An arginine on a strand of the target lay between the two chains of a designed antibody Fv, in contact with both. The target was a predicted nucleic-acid-binding protein from Campylobacter with a DUF448 domain. All structures and binding effects described here were predicted by computation, and none was measured.

Target sequence: MNKFHKPIRMCVVCKGRFFQKELFKFGSINGEITPNPKNIRSFYICNECINKDKKDLKKPLSRFSKNSVNLKEMLANG

Starting Fv: VH: QVQLVQSGAEVKKPGSSVKVSCKASGGTHNSYLVHWVRQAPGQGLEWMGIISMTSGDTYYNQRFKGRVTITADESTSTAYMELSSLRSEDTAVYYCAREDGGYGAPTAMSVWGQGTLVTVSS VL: DIVMTQTPLSLSVTPGQPASISCRSSQSLLDDTGETLLHWYLQKPGQSPQLLIYEVSNRFSGVPDRFSGSGSGTDFTLKISRVEAEDVGVYYCMQSVDLPVTFGQGTKLEIK

Here is the predicted structure of the unmutated complex.
Amino acid sequence: MNKFHKPIRMCVVCKGRFFQKELFKFGSINGEITPNPKNIRSFYICNECINKDKKDLKKPLSRFSKNSVNLKEMLANG
Amino acid sequence: QVQLVQSGAEVKKPGSSVKVSCKASGGTHNSYLVHWVRQAPGQGLEWMGIISMTSGDTYYNQRFKGRVTITADESTSTAYMELSSLRSEDTAVYYCAREDGGYGAPTAMSVWGQGTLVTVSS
Amino acid sequence: DIVMTQTPLSLSVTPGQPASISCRSSQSLLDDTGETLLHWYLQKPGQSPQLLIYEVSNRFSGVPDRFSGSGSGTDFTLKISRVEAEDVGVYYCMQSVDLPVTFGQGTKLEIK
């Protein structure tokens, strides 16, 4: 199990590097972002970037999502 | 523009501990990582561990298992490395080094302290 | 742990001539964002290490353009187009893709 854990990951929004446990984990399926994905490639976003307005997240997340998203709301529902 | 200033050289007896400080001055409030790297006389670089200055989370090289403790005081922008149960082979220059976060920043140690010589002798 | 292997371990160069240092990793240095986290450092005599090249080929601020990096996968090269006296020191490659961070053994560059 721990063989696949990389303790340091990059936030895709700010490009900062953080310990993985400091980050929120996401995946993308057909242009829809989902938290805590299973069996798909994950990407990570730091706490500061989670709280950005969806207009500020549009460009950094464009490769993962067709639409603007509110990550804070998404995590609250998960 | 960021500078890392380390505490001064130390002479220690075997079995004791040493605590080296690393104070950052200048720079921004961005999240960053501090690495600790040592170099024995005439030898290469050996990575010891890393700390997040924001969260206090650490990761240690298992070669030092149980002997290295890295801490941080975010309010003073100071990181500390403590090496316990010192032996003569721990004689080395100890460096702290900063890896910045942010867009375009190198994913590497870009700012290094001046080094702290720790001599372990009977 | 990712093993980093440098060749040669020692290099003696006539001033004005090119130099080339090889670094080979035991596994891919590609991170999950598509960047290759291979870096080069120079430690001049009596000094702390200084970053030269990050992420294979990006020159760090203040580094002369005679230094260049290249490579992919597990094979990487640092080149100095024309060696100068100030280039003397030990060159290290380093990977930051996985913990523990690991360095190559170093390549000592001297002027002959």

The prefixes H: and L: mark the binder's heavy and light chains, and residues without a prefix belong to the target. Numbering is sequential along each chain and follows no antibody scheme.

In the starting model, that arginine, Arg17, formed a salt bridge with H:Glu99 and a hydrogen bond with the backbone of L:Ser96. The heavy chain gathered around Phe19, while the light chain met the stretch from Pro7 to Met10. Each mutant was compared with the template, meaning the best design up to that point.

The mutation H:Asp57Asn, in CDR-H2, left predicted affinity about the same and was not kept. The aspartate had rested against Phe19 and Lys21, forming a salt bridge with the lysine but lying near the like charge of Glu22. Asparagine kept the packing and exchanged the salt bridge for a hydrogen bond to Glu22, while H:Ser52 lost its own bond to that residue. The gains and losses may have cancelled.

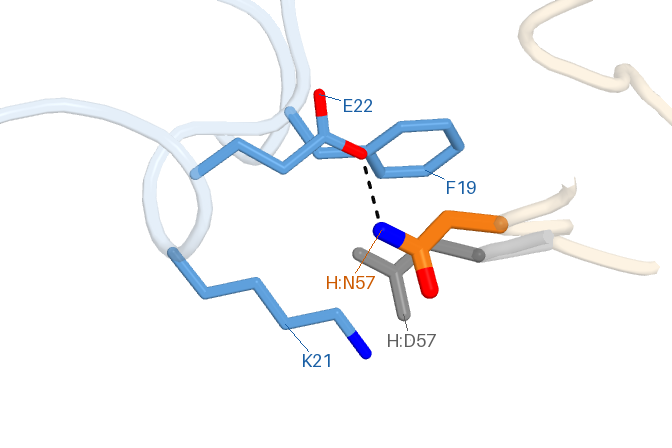
H:Asp57Asn is shown with Phe19, Lys21 and Glu22, with the old side chain in gray, the new one in orange and target residues in blue. These views use one predicted model apiece and draw its polar contacts as dashes; the text goes by what most predictions agree on, which may be fewer bonds.

H:Ile50Gly, in the same CDR, gave a far poorer predicted binder. The isoleucine had only grazed Phe19, and the mutant could not be placed reliably on the target. So slight a contact does not explain the loss, although the side chain may have supported neighboring binder residues in a way that glycine could not.

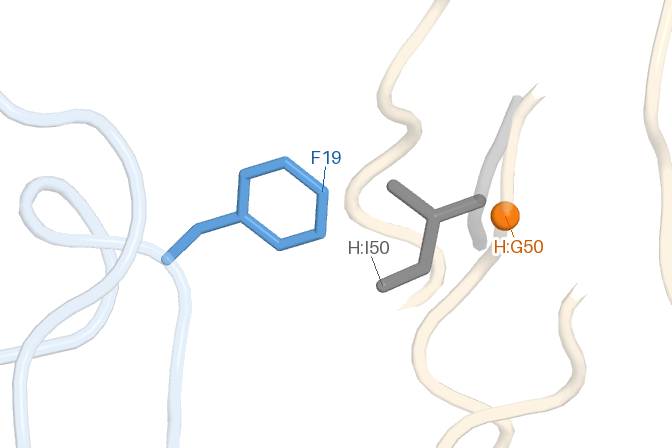
H:Ile50Gly is shown beside Phe19, with the mutant laid onto the template's pose.

Predicted affinity decreased with L:Leu99Gly in CDR-L3. The leucine had lain against Pro7 and Ile8, and no dependable model of the complex emerged without it. Glycine has no side chain to cover these nonpolar residues, which probably accounted for the decrease.

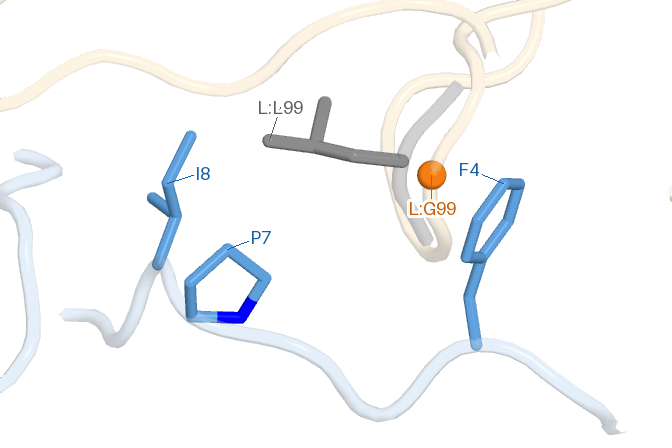
L:Leu99Gly is shown with Phe4, Pro7 and Ile8.

The H:Asp57Glu mutant was predicted to bind more tightly and became the template. Glutamate stayed against Phe19, but this model showed neither the contacts with Lys21 nor the close approach to Glu22. Its extra methylene may have let the carboxylate avoid repulsion. Later models of the same glutamate did include a salt bridge to Lys21, so its exact placement was uncertain.

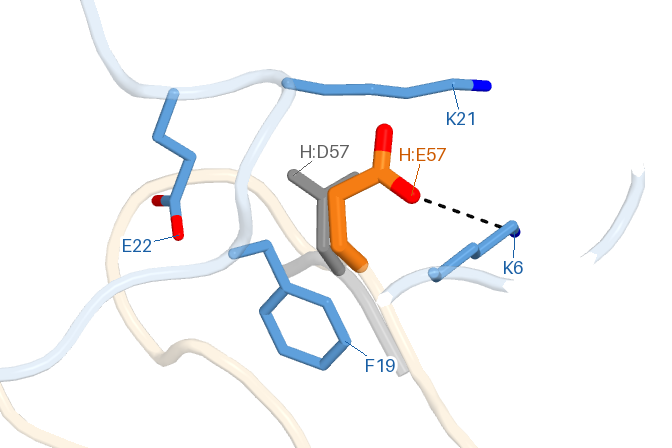
H:Asp57Glu is shown among Lys6, Phe19, Lys21 and Glu22.

In CDR-L1, L:Thr33Trp had a strongly negative predicted effect. Threonine had sat against Met10, whereas the tryptophan mutant yielded no trustworthy binding arrangement. The indole ring may have been too large for the space between this loop and the target.

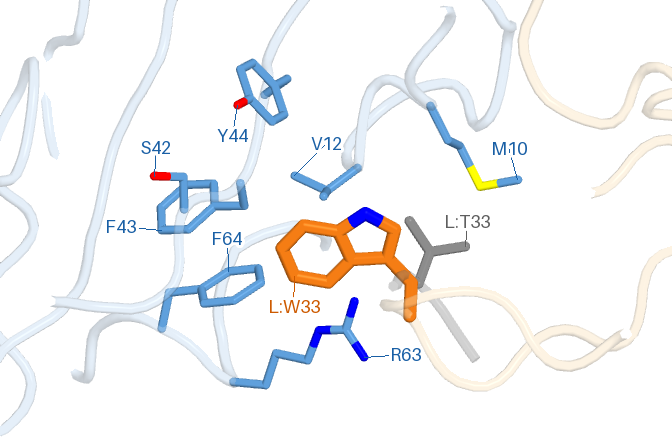
L:Thr33Trp is shown with target residues including Met10, Val12, Tyr44 and Arg63.

L:Asp31Tyr, in the same loop, increased predicted affinity and was carried forward. Aspartate had scarcely reached Met10, but tyrosine lay along Arg9 and Met10 and hydrogen-bonded to the methionine's backbone. Elsewhere, H:Tyr103 gained contact with Lys52, and L:Thr33 loosened against Met10. Either the ring's new contacts or the removal of a charge beside a nonpolar side chain could have helped, and this mutant alone could not distinguish them.

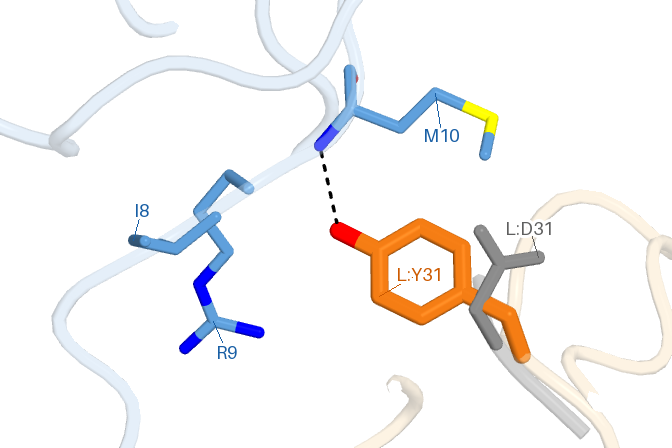
L:Asp31Tyr is shown alongside Ile8, Arg9 and Met10.

With H:Glu57Val, the Fv was predicted to bind more weakly. In the template, the glutamate now touched Phe19 and formed a salt bridge with Lys21. Valine touched both residues but could not pair with the charge, and the contact between H:Tyr103 and Lys52 also disappeared. Packing alone seemed a poor substitute for a long acidic side chain here.

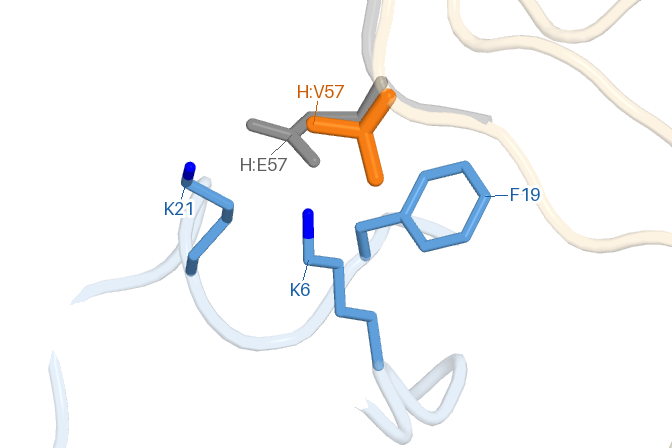
H:Glu57Val is shown with Lys6, Phe19 and Lys21.

The predicted effect of L:Thr33Leu was neutral, so threonine stayed. Leucine settled against Met10, Val12 and Lys15, which threonine had only brushed. Meanwhile, L:Tyr31 traded its hydrogen bond to Met10 for bonds to Arg17 and the backbone of Ile8, and packing was lost between H:Ile50 and Ile8 and between H:Tyr103 and Lys52. A closer local fit was apparently offset by changes elsewhere.

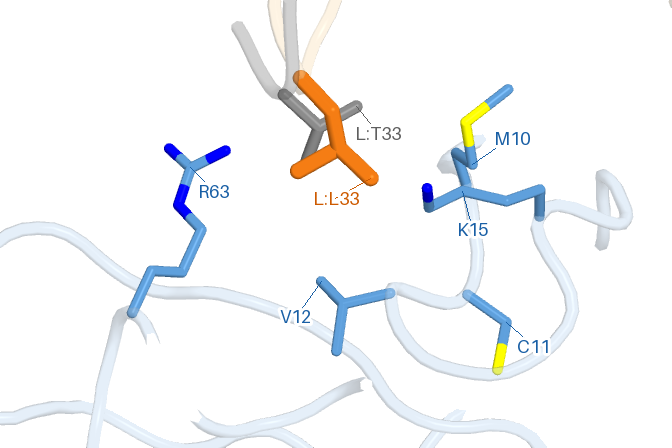
L:Thr33Leu is shown with Met10, Cys11, Val12, Lys15 and Arg63.

H:Tyr59Val, in CDR-H2, made a poorer predicted binder. The tyrosine had spanned Pro7 and Phe19, but the shorter valine reached only Phe19, and H:Thr107 lost its contact with Arg17. A new hydrogen bond from H:Asn30 to Glu48 and added packing of H:Glu57 against Lys21 did not compensate. The ring's reach across two nonpolar residues was probably its advantage.

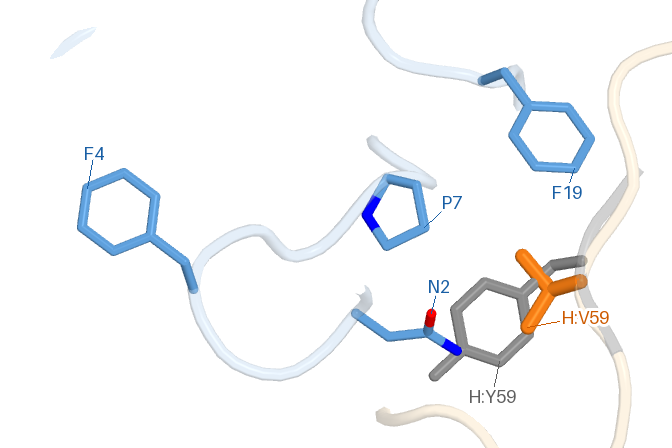
H:Tyr59Val is shown with Asn2, Phe4, Pro7 and Phe19.

In CDR-H1, H:Ser31Arg had a positive predicted effect, and this mutant became the template. Serine had made only marginal contact with Phe18 in the preceding template. Arginine lay against that ring and formed a salt bridge with Glu48, on a target helix. Its long aliphatic stem and charged tip seemed well matched to an aromatic surface with an acid nearby.

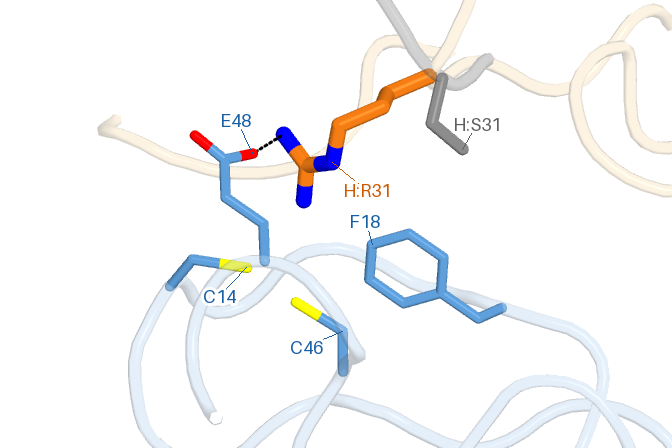
H:Ser31Arg is shown among Cys14, Phe18, Cys46 and Glu48.

L:Thr33Asp decreased predicted affinity. Aspartate made closer contact with Met10 than threonine had, but L:Tyr31 lost its hydrogen bond to that residue's backbone. L:Glu35 also drew away from Met10, and H:Leu33 from Phe19. Another carboxylate, beside a methionine and in a loop already carrying L:Asp32 and L:Glu35, may have unsettled the fit.

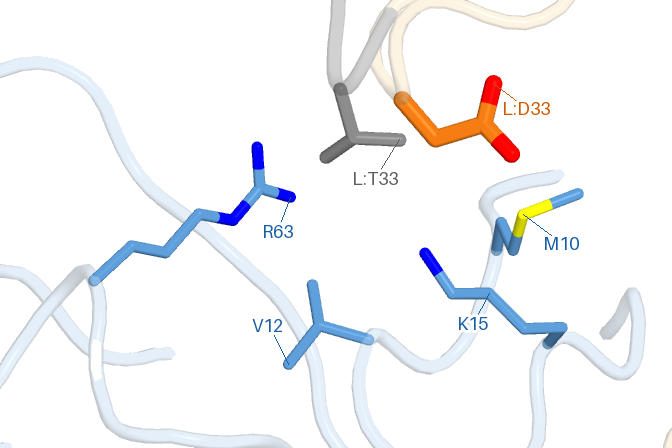
L:Thr33Asp is shown near Met10, Val12, Lys15 and Arg63.

The L:Leu99Met mutant was predicted to bind about as tightly as the template, which was retained. Methionine covered Pro7 and Ile8 just as leucine had. Together with the glycine result, this suggested that the position needed nonpolar bulk but tolerated some variation in shape.

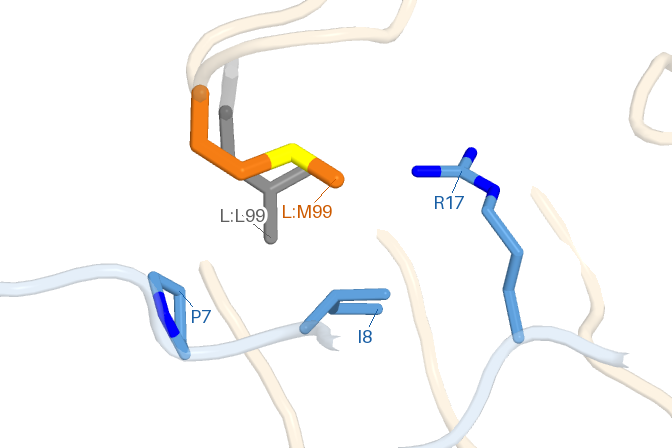
L:Leu99Met is shown with Pro7, Ile8 and Arg17.

L:Tyr31Asn made little difference to predicted affinity and was not adopted. Asparagine gave up the tyrosine's packing and hydrogen bond, keeping only a faint touch on Met10. Elsewhere, H:Tyr103 gained a hydrogen bond to Lys52, and L:Leu37 met Arg17. These contacts may have compensated, but the result also suggested that the earlier gain at this position owed more to removing aspartate than to adding a ring.

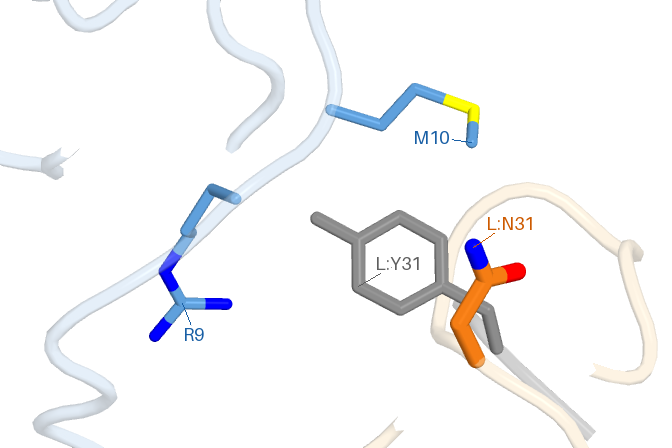
L:Tyr31Asn is shown beside Arg9 and Met10.

For H:Arg31Leu, the predicted effect was negative. Leucine touched Glu48 but kept neither the salt bridge nor the packing against Phe18, and a new contact between L:Leu37 and Met10 did not make up the difference. Like serine, leucine lacks the length and charge of arginine, either of which may have mattered.

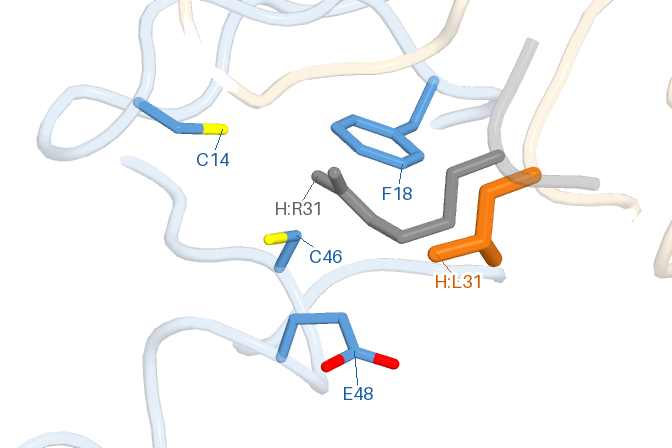
H:Arg31Leu is shown with Cys14, Phe18, Cys46 and Glu48.

Predicted affinity was essentially unchanged by L:Tyr31Ile, and tyrosine remained. Isoleucine still lay against Met10 but lacked the contact with Arg9 and the backbone hydrogen bond, while L:Leu37 gained contact with Arg17. Aromatic, amide and aliphatic side chains had thus performed alike, supporting the inference that the absence of negative charge mattered most here.

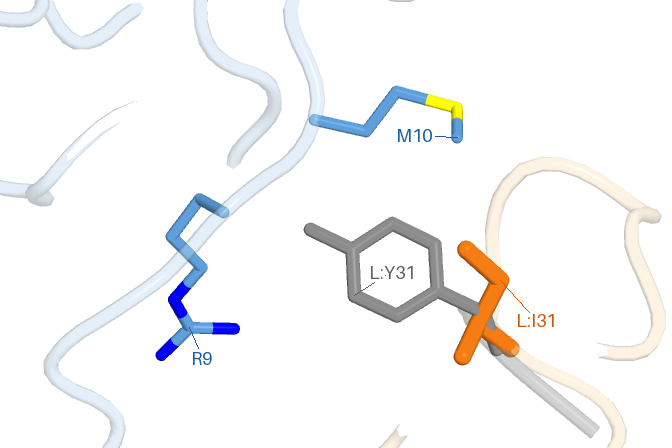
L:Tyr31Ile is shown with Arg9 and Met10.

The best design of the series carried H:Ser31Arg, H:Asp57Glu and L:Asp31Tyr. It was a far better predicted binder than the starting Fv, and its interface was modelled with moderate confidence.

Final Fv: VH: QVQLVQSGAEVKKPGSSVKVSCKASGGTHNRYLVHWVRQAPGQGLEWMGIISMTSGETYYNQRFKGRVTITADESTSTAYMELSSLRSEDTAVYYCAREDGGYGAPTAMSVWGQGTLVTVSS VL: DIVMTQTPLSLSVTPGQPASISCRSSQSLLYDTGETLLHWYLQKPGQSPQLLIYEVSNRFSGVPDRFSGSGSGTDFTLKISRVEAEDVGVYYCMQSVDLPVTFGQGTKLEIK

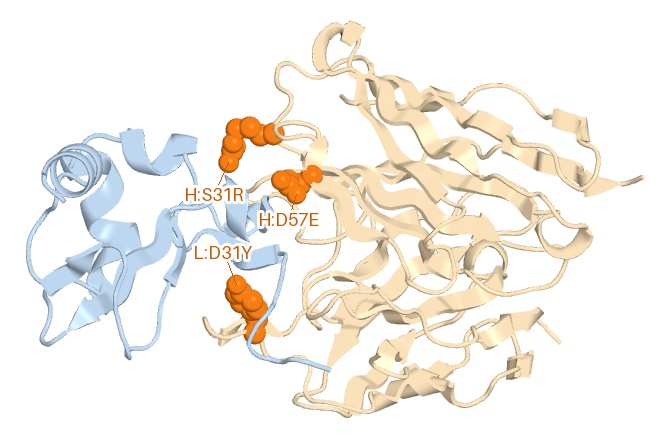
The whole final complex is shown with the target in pale blue, the binder in pale orange and the side chains that differ from the start as orange spheres.

Against this target, the predictions favored a binder that covered the nonpolar patches and met the charges at their edges with long side chains. Arginine was preferred at H:31, against Phe18 and Glu48, and glutamate at H:57, beside Phe19 and Lys21. The surface formed by Pro7, Ile8 and Phe19 was best served by isoleucine at H:50, tyrosine at H:59, and leucine or methionine at L:99. Near Met10, the predictions favored an uncharged residue at L:31 and an uncharged one of modest size, threonine or leucine, at L:33. The final model also paired H:Glu99 with Arg17, L:Asp32 with Arg9, and H:Ser52 and H:Ser55 with Glu22, although no mutant tested these positions. The choices predicted to weaken binding were glycine at H:50 or L:99, valine at H:57 or H:59, serine or leucine at H:31, tryptophan at L:33, and aspartate at L:31 or L:33.